User: The target is an OmpA-like domain-containing protein from the Bacteroidota/Chlorobiota group: MPEVCTTASELSPAFFERNSSTLTEEARSSLEENADILSQCPNLSVRIEGYAAPGERNTASLSEDRSEAAADFYQNHGVPVTRTMTGGQGQVEGMTSKKGGTRQYRRADSIPEREGDGM

The starting binder is a nanobody: EVQLVESGGGLVQPGGSLTLSCAASGFTISKFNLAWYRQAPGKKRELVAGISKRGRADYMDSVKGRFTISRDNAKNSVYLQMNSLRAEDTAVYYCAAMRALLGGIEDYWGQGTLVTVSS

In silico complex, binder last:
């Protein structure tokens, strides 16, 4: 088993423009790197959490669409449906807008999950 | 109360067909990925087929072309059509619904339905 499969603890987030769930060039590049890791590691699944920033419209739907955009990318790059679990988390709770601006909240996070043991 | 209830299992001859059904209550399946798993005696539970929120389906190699997963959000149900059954398909079949939430996976599992393929 490749070492990356046992040491991967976090994958790159995908960031979005305001009120959009369209993948940017940077998001595609990050997701492509993530997909390569997921493809090498059949025992890894990915949990995809979509988020929206304060002030965006339709944040529940937008955050869901962001998680689905990342999942669609993975599925088109060889990661099966059953290894991609998605969910929109709505507007980010708490602060942090002062630290990194609202772009940090316009995102889909990819969190690797191990499926069972023995592999 | 949240439940997934499988039905349609039974005894069938090799080459035969069965349709498994899984009805959800207490929640709506529209925001979940759905899957069928199976577990044969003395073996690990394995993923058989999955279907995304948007209807994209994936299958394990040994069932491709023989099994079809489908979802009917209006009936809050997921199905597995099993054709050309073989002895090695004998197992307890479970349906599952899964989505990403903040910090984890929300999942629901059925109790299982037994499929026996025997002469």
């Amino acid at each position: 088993m490749p070492e990356v499969c046992t040491t991967a603890s976090e994958l790159s987030p995908a960031f979005f423009e305001r009120n959009s769930s369209t993948l940017t060039e940077e998001a595609r590049s990050s997701l492509e790197e993530n997909a390569d890791i997921l493809s090498q590691c059949p025992n890894l699944s990915v949990r995809i959490e979509g988020y929206a920033a304060p002030g965006e419209r339709n944040t529940a739907s937008l955050s869901e669409d962001r998680s689905e955009a990342a999942a669609d990318f993975y599925q088109n790059h060889g990661v099966p449906v059953t290894r991609t679990m998605t969910g929109g988390q709505g507007q980010v709770e708490g602060m942090t807008s002062k630290k990194g601006g609202t772009r940090q909240y316009r995102r889909a996070d990819s969190i690797p999950e191990r499926e069972g043991d023995g592999m | 109360e949240v439940q997934l209830v499988e039905s349609g299992g039974g005894l069938v001859q090799p080459g035969g067909s069965l349709t498994l059904s899984c009805a959800a209550s207490g929640f709506t399946i529209s925001k979940f990925n759905l899957a069928w798993y199976r577990q044969a005696p003395g073996k690990k539970r394995e993923l058989v087929a999955g279907i995304s929120k948007r209807g994209r389906a994936d299958y394990m190699d040994s069932v491709k072309g023989r099994f079809t997963i489908s979802r009917d959000n209006a009936k809050n149900s997921v199905y597995l059509q099993m054709n050309s059954l073989r002895a090695e398909d004998t197992a307890v079949y479970y349906c599952a619904a899964m989505r990403a939430l903040l910090g984890g996976i929300e999942d629901y599992w059925g109790q299982g339905t037994l499929v026996t393929v025997s002469s």

How does it sit?

Expert: Its CDR3 lies along the target's strands, around Arg47, Glu49, Met85 and Thr86, with CDR1 reaching target Thr84. CDR2 presents basic side chains to a target helix bearing Glu64, Glu68 and Asp72, and also covers target Val81. Numbering runs sequentially along each chain, not by an antibody scheme. Every structure and binding effect here is computed, not measured.

User: What does G103P do?

Expert: Predicted affinity decreases sharply. In the parent, the best design so far, Gly103 makes a backbone hydrogen bond to target Glu49, whereas the variant has no reliable placement. Proline lacks an amide hydrogen and stiffens the backbone, and either could disrupt this part of CDR3.

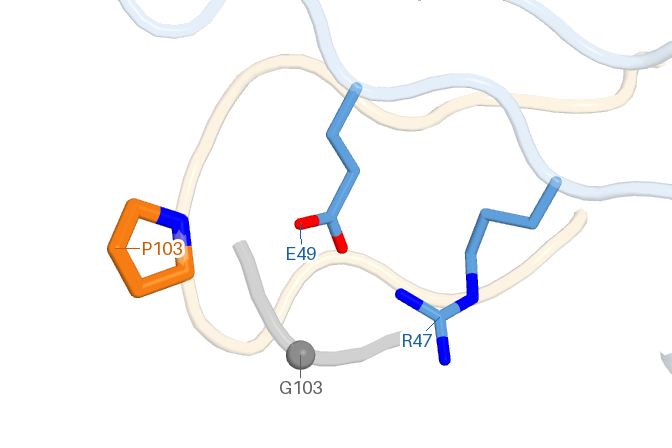
G103P overlaid on the parent's pose near target Arg47 and Glu49, with the old residue gray, the new one orange and the target blue. These views use one predicted model apiece and draw its polar contacts as dashes; some don't hold up in repeat predictions, and the text doesn't count them.

User: And M98N with L101A?

Expert: The pair brings a large decrease in predicted affinity, and the binding position becomes uncertain. In CDR3, Met98 rests against target Met85, while Leu101 only grazes the target. Replacing a hydrophobic contact with a polar amide is a plausible cause, but the two swaps are not separated here.

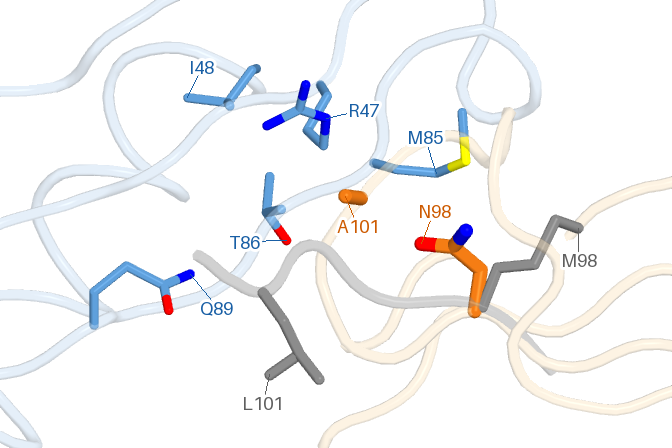
M98N and L101A overlaid on the parent's pose, with target Arg47, Met85 and Gln89.

User: What about R56E with A100L?

Expert: Predicted affinity decreases greatly, with no dependable pose. CDR2's Arg56 hydrogen-bonds to target Gln75 and Asn76, and CDR3's Ala100 pairs backbone to backbone with target Thr86. Glutamate may be repelled by the acidic helix, and leucine may crowd the backbone pairing.

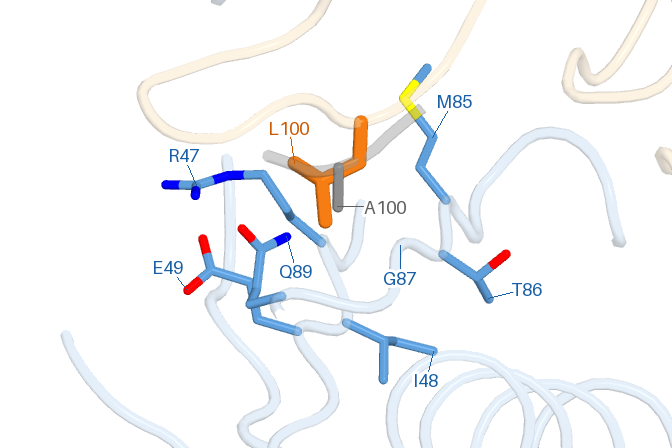
A100L among target Arg47, Met85 and Thr86.

User: How do D58I and G104P fare together?

Expert: There is a steep decrease in predicted affinity. CDR2's Asp58 touches target Pro80 and Val81 and hydrogen-bonds to the latter's backbone, while CDR3's Gly104 hardly meets the target. The variant cannot be placed with confidence, perhaps because isoleucine cannot make that bond or because proline reshapes the loop.

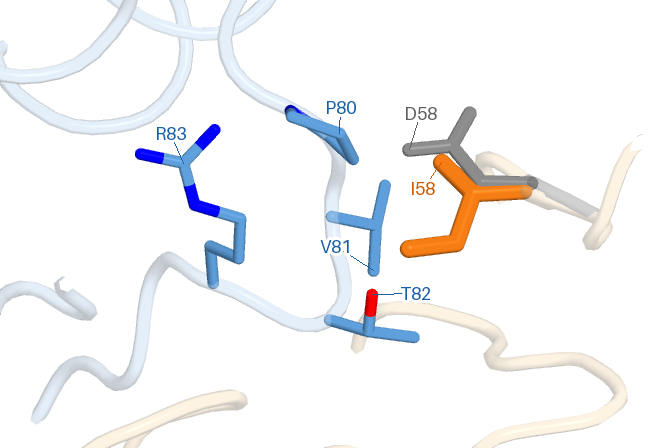
D58I overlaid on the parent's pose beside target Pro80, Val81 and Thr82.

User: What does L101I do?

Expert: Predicted affinity increases, and this variant becomes the parent. Both side chains only brush target Arg47, Glu49 and Gln89, so the contacts do not explain the gain. Isoleucine branches close to the backbone and might favor an extended shape for CDR3.

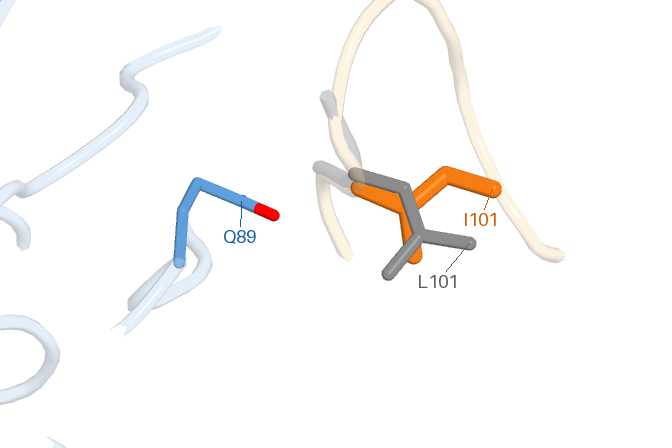
L101I near target Gln89.

User: And D58N?

Expert: It greatly decreases predicted affinity, leaving no trustworthy pose. Asparagine is about the size of aspartate but neutral. That suggests the carboxylate matters, possibly as the stronger acceptor for the hydrogen bond from the backbone of target Val81.

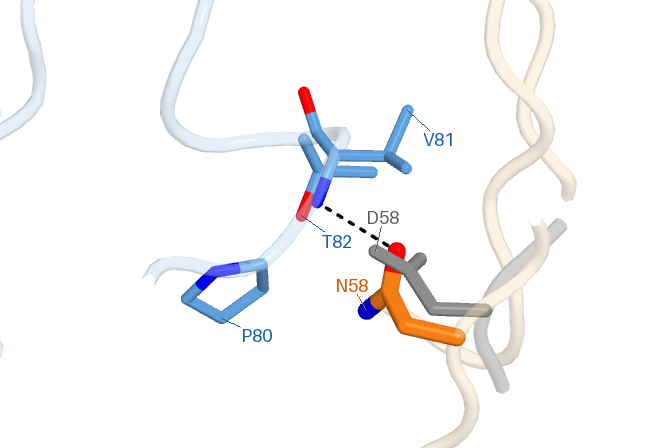
D58N beside target Pro80, Val81 and Thr82.

User: What happens with R56I?

Expert: Predicted affinity decreases. Isoleucine still leans on target Val81, but gives up arginine's packing against target Gln75 and its hydrogen bonds to that residue's backbone and to Asn76. A short hydrophobic side chain apparently does only part of the job.

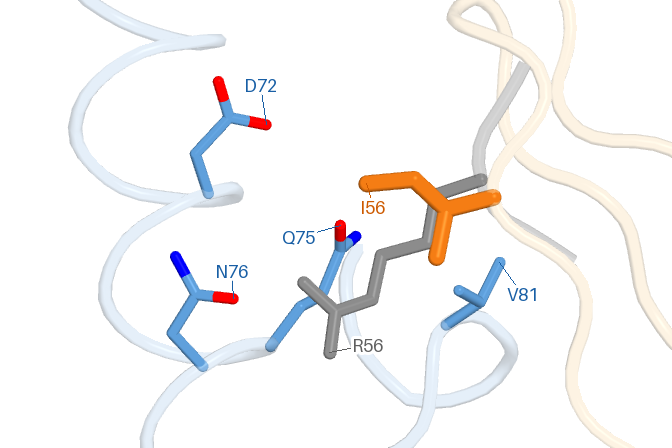
R56I with target Gln75, Asn76 and Val81.

User: How about A100H?

Expert: The decrease in predicted affinity is large, and no clear binding position remains. The parent's alanine nestles against target Arg47, Met85 and Thr86 while its backbone bonds to Thr86. A histidine ring probably needs more room than such closely paired backbones allow.

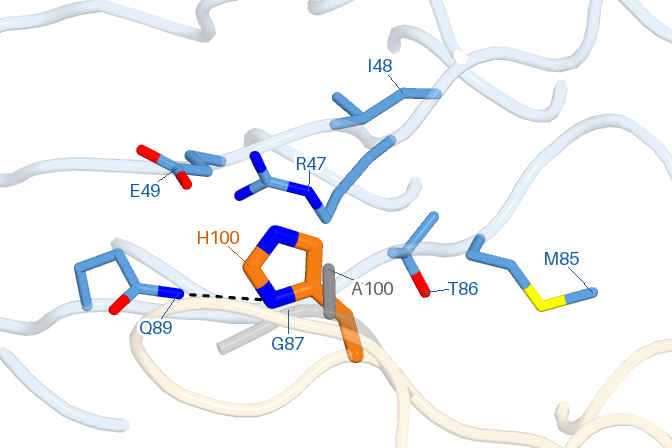
A100H among target Arg47, Met85 and Thr86.

User: And L102R?

Expert: Predicted affinity increases greatly, so this swap joins L101I in the parent. The CDR3 position keeps its backbone bond to target Gln89 and loses leucine's contact with target Tyr51. Elsewhere, binder Asn33 and Met98 gain packing against target Met85. A positive charge may suit this acidic target, but the arginine shows no salt bridge, so its own contacts do not account for the gain.

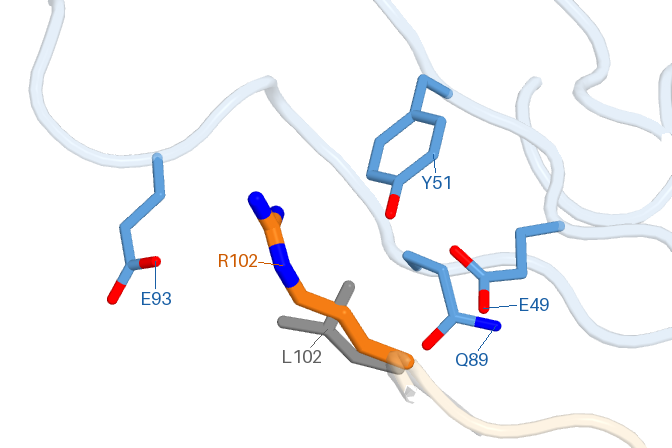
L102R with target Glu49, Tyr51, Gln89 and Glu93.

User: What does R54T do?

Expert: This swap decreases predicted affinity. CDR2's Arg54 lies against target Glu68 and forms a salt bridge with target Asp72, whereas threonine scarcely reaches Glu68. The helix seems to reward both length and positive charge.

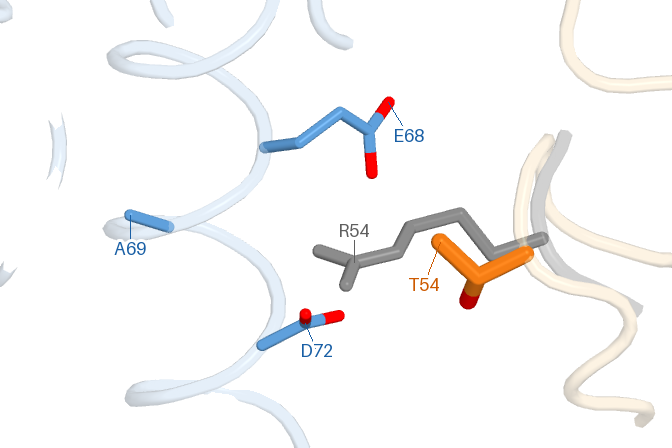
R54T near target Glu68, Ala69 and Asp72.

User: How does R56F fare?

Expert: Predicted affinity decreases. Phenylalanine only skims target Asp72, Gln75 and Val81, and arginine's hydrogen bonds are gone. Binder Arg54 gains packing against target Asp72, but not enough to compensate. As with isoleucine, the likely problem is the missing long, polar side chain.

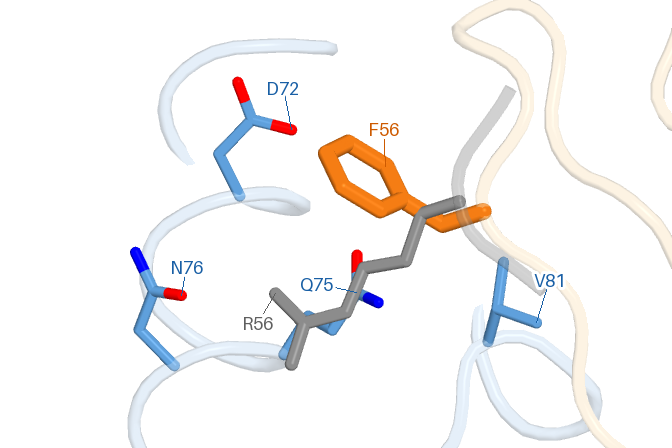
R56F with target Asp72, Gln75, Asn76 and Val81.

User: What about N33Q with G50I?

Expert: Together they increase predicted affinity, and both enter the parent. In CDR1, Gln33 keeps asparagine's contact with target Met85 and its bond to the Thr84 backbone, and the longer side chain also bonds to the target's Thr86 backbone. In CDR2, Ile50 packs against target Val81 and Thr82, which glycine hardly touches. Binder Lys53 gains packing with target Glu64, while binder Asp58 loses it with target Pro80. Either swap, or both, could supply the benefit.

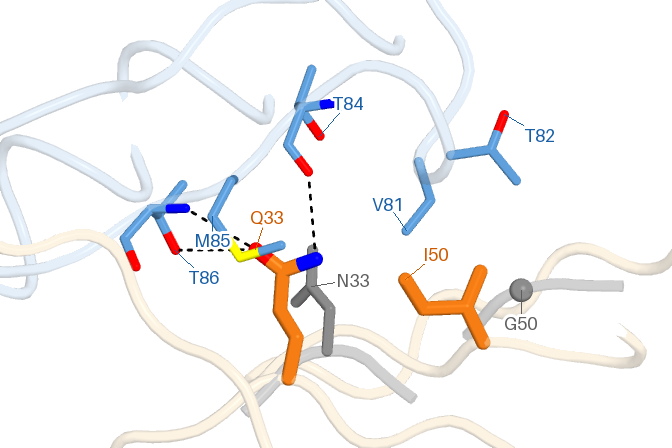
N33Q and G50I with target Val81, Thr82, Thr84, Met85 and Thr86.

User: And R54S with G103A?

Expert: Predicted affinity decreases sharply. Neither new residue holds a steady contact, so the salt bridge to target Asp72 and the backbone bond to target Glu49 both disappear. Binder Lys53 also loses some of its contacts with target Glu64 and Thr86. Two loops are affected at once, and their shares of the loss are unknown.

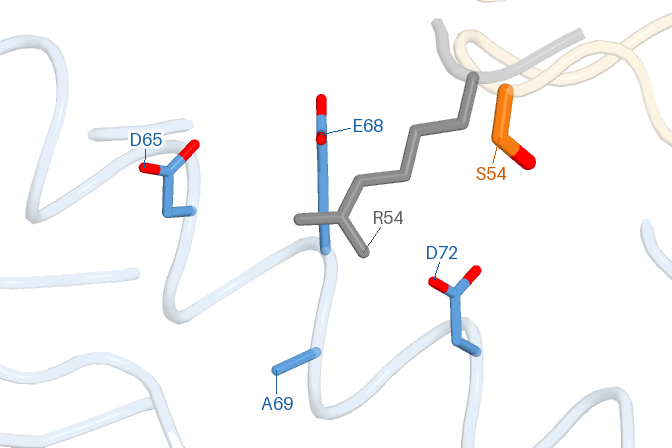
R54S near target Asp65, Glu68 and Asp72.

User: What happens with K31R?

Expert: Predicted affinity is essentially unchanged, so the parent keeps Lys31. That CDR1 lysine just brushes target Glu64, while arginine packs against target Ala60 and Glu64 and hydrogen-bonds to Ser61. The added contacts bring no clear benefit, perhaps because ordering a flexible side chain offsets them.

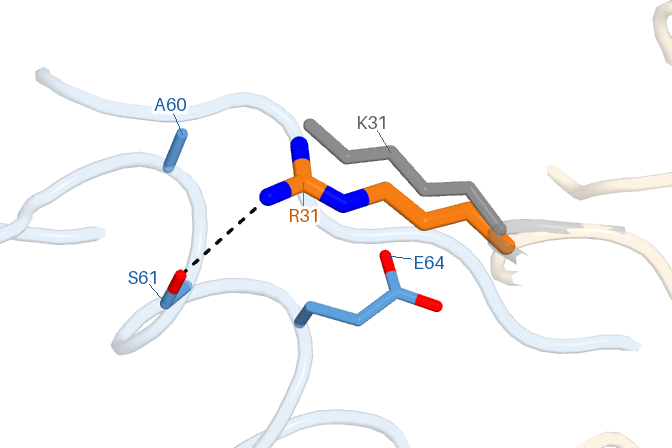
K31R with target Ala60, Ser61 and Glu64.

User: How about D58I with G103R?

Expert: A large decrease in predicted affinity follows. Binder Ile58 touches target Pro80 and Thr82 as well as Val81, and binder Arg103 keeps the backbone bond to target Glu49. However, binder Gln33 loses both hydrogen bonds to the target's backbone, and framework Leu47 loses contact with target Thr82. The swaps may shift the binder enough to spoil the fit elsewhere.

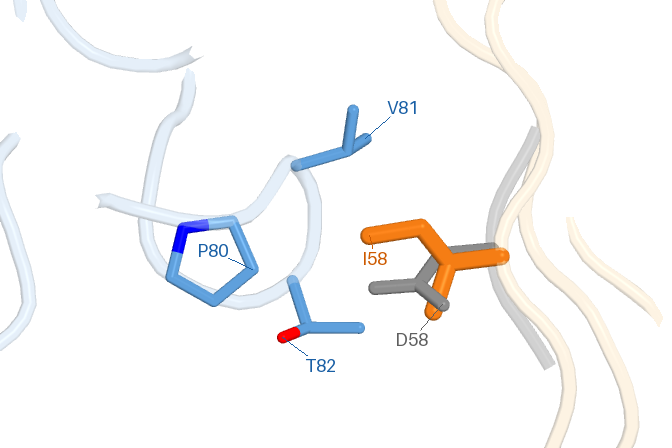
D58I beside target Pro80, Val81 and Thr82.

User: What does M98A do?

Expert: Predicted affinity decreases steeply, and the pose becomes unreliable. Alanine is probably too short to replace methionine against target Met85. This single swap points to an important hydrophobic contact, consistent with the earlier variant containing M98N.

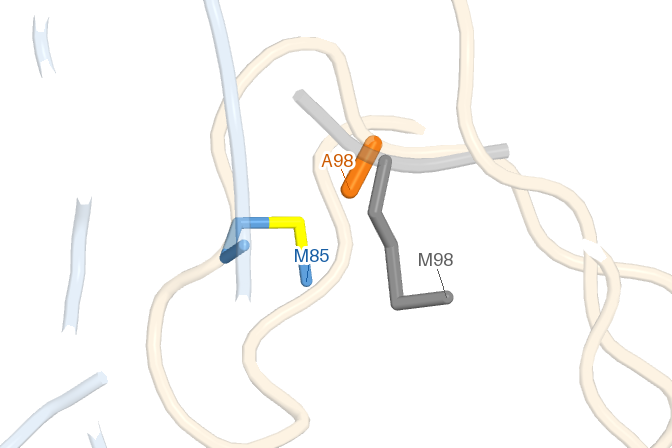
M98A overlaid on the parent's pose beside target Met85.

User: And G103D?

Expert: It decreases predicted affinity. The backbone bond to target Glu49 survives, but aspartate puts a negative charge beside that glutamate, and binder Lys53 loses packing with target Glu64. Repulsion probably contributes, though the other variants at this position suggest that having no side chain is itself useful.

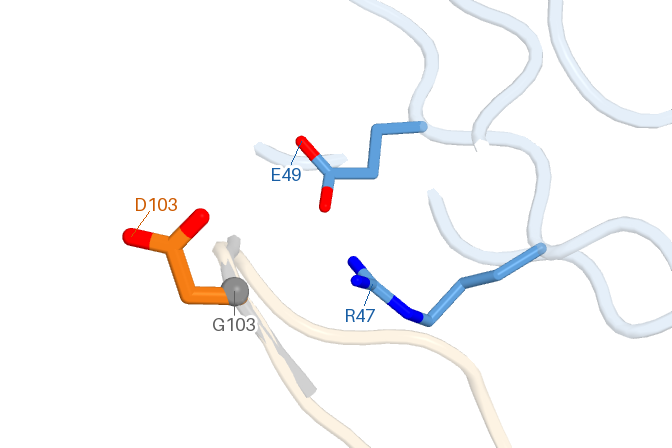
G103D near target Arg47 and Glu49.

User: What about Q33E with K53T?

Expert: Predicted affinity decreases greatly, and the variant has no convincing placement. In the parent, Lys53 forms salt bridges with target Glu64 and Glu68 and hydrogen-bonds to target Thr86. Threonine lacks that charge and reach, while glutamate cannot donate hydrogen bonds to the target's backbone as binder Gln33 can. Either loss could be responsible.

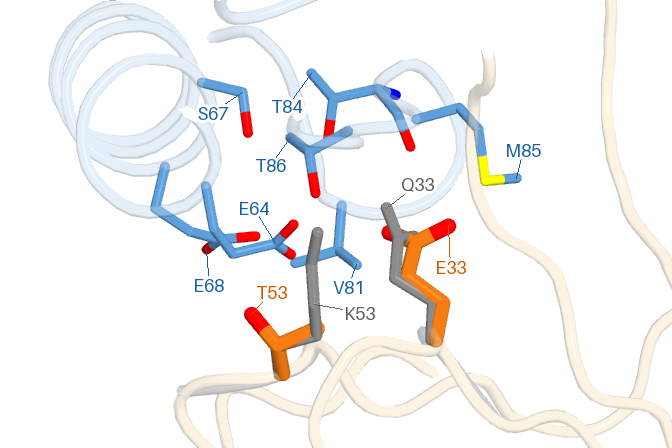
Q33E and K53T overlaid on the parent's pose, with target Glu64, Glu68, Thr84 and Thr86.

User: Which design is best overall?

Expert: The one carrying N33Q, G50I, L101I and L102R: EVQLVESGGGLVQPGGSLTLSCAASGFTISKFQLAWYRQAPGKKRELVAIISKRGRADYMDSVKGRFTISRDNAKNSVYLQMNSLRAEDTAVYYCAAMRAIRGGIEDYWGQGTLVTVSS

Its predicted affinity is far higher than the starting design's, and its interface is modelled with confidence.

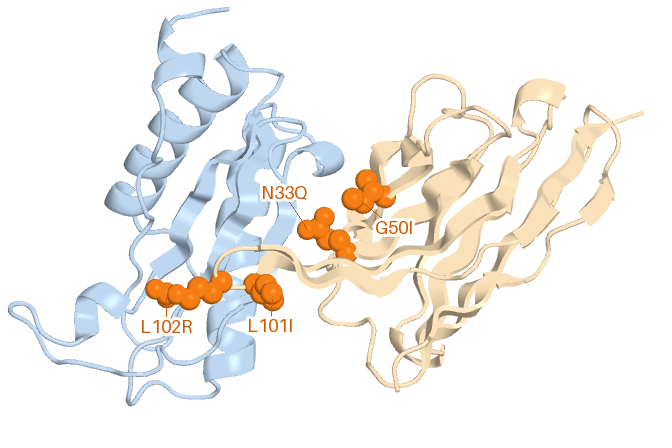
The final complex, with the target pale blue, the binder pale orange and side chains that differ from the start as orange spheres.

User: So what does this target want from a binder?

Expert: Facing the acidic helix, the predictions favor long, basic binder side chains: Lys53 for target Glu64 and Glu68, Arg54 for target Asp72, and Arg56 for target Gln75 and Asn76. They favor hydrophobic cover of target Met85 by binder Met98 and Ile105. They also favor binder Gln33 and Ile50 as a pair, one bonding to the target's backbone and the other joining binder Leu47 and Ser52 over target Val81 and Thr82.

Along the strands, CDR3 makes its hydrogen bonds through its backbone, and the predictions prefer a small Ala100, a branched Ile101, a basic Arg102 and glycine at 103. They argue against bulk at binder position 100, proline or negative charge at 103, shortening Met98 or Arg54, hydrophobic replacements for Arg56, and replacing Asp58, even with asparagine.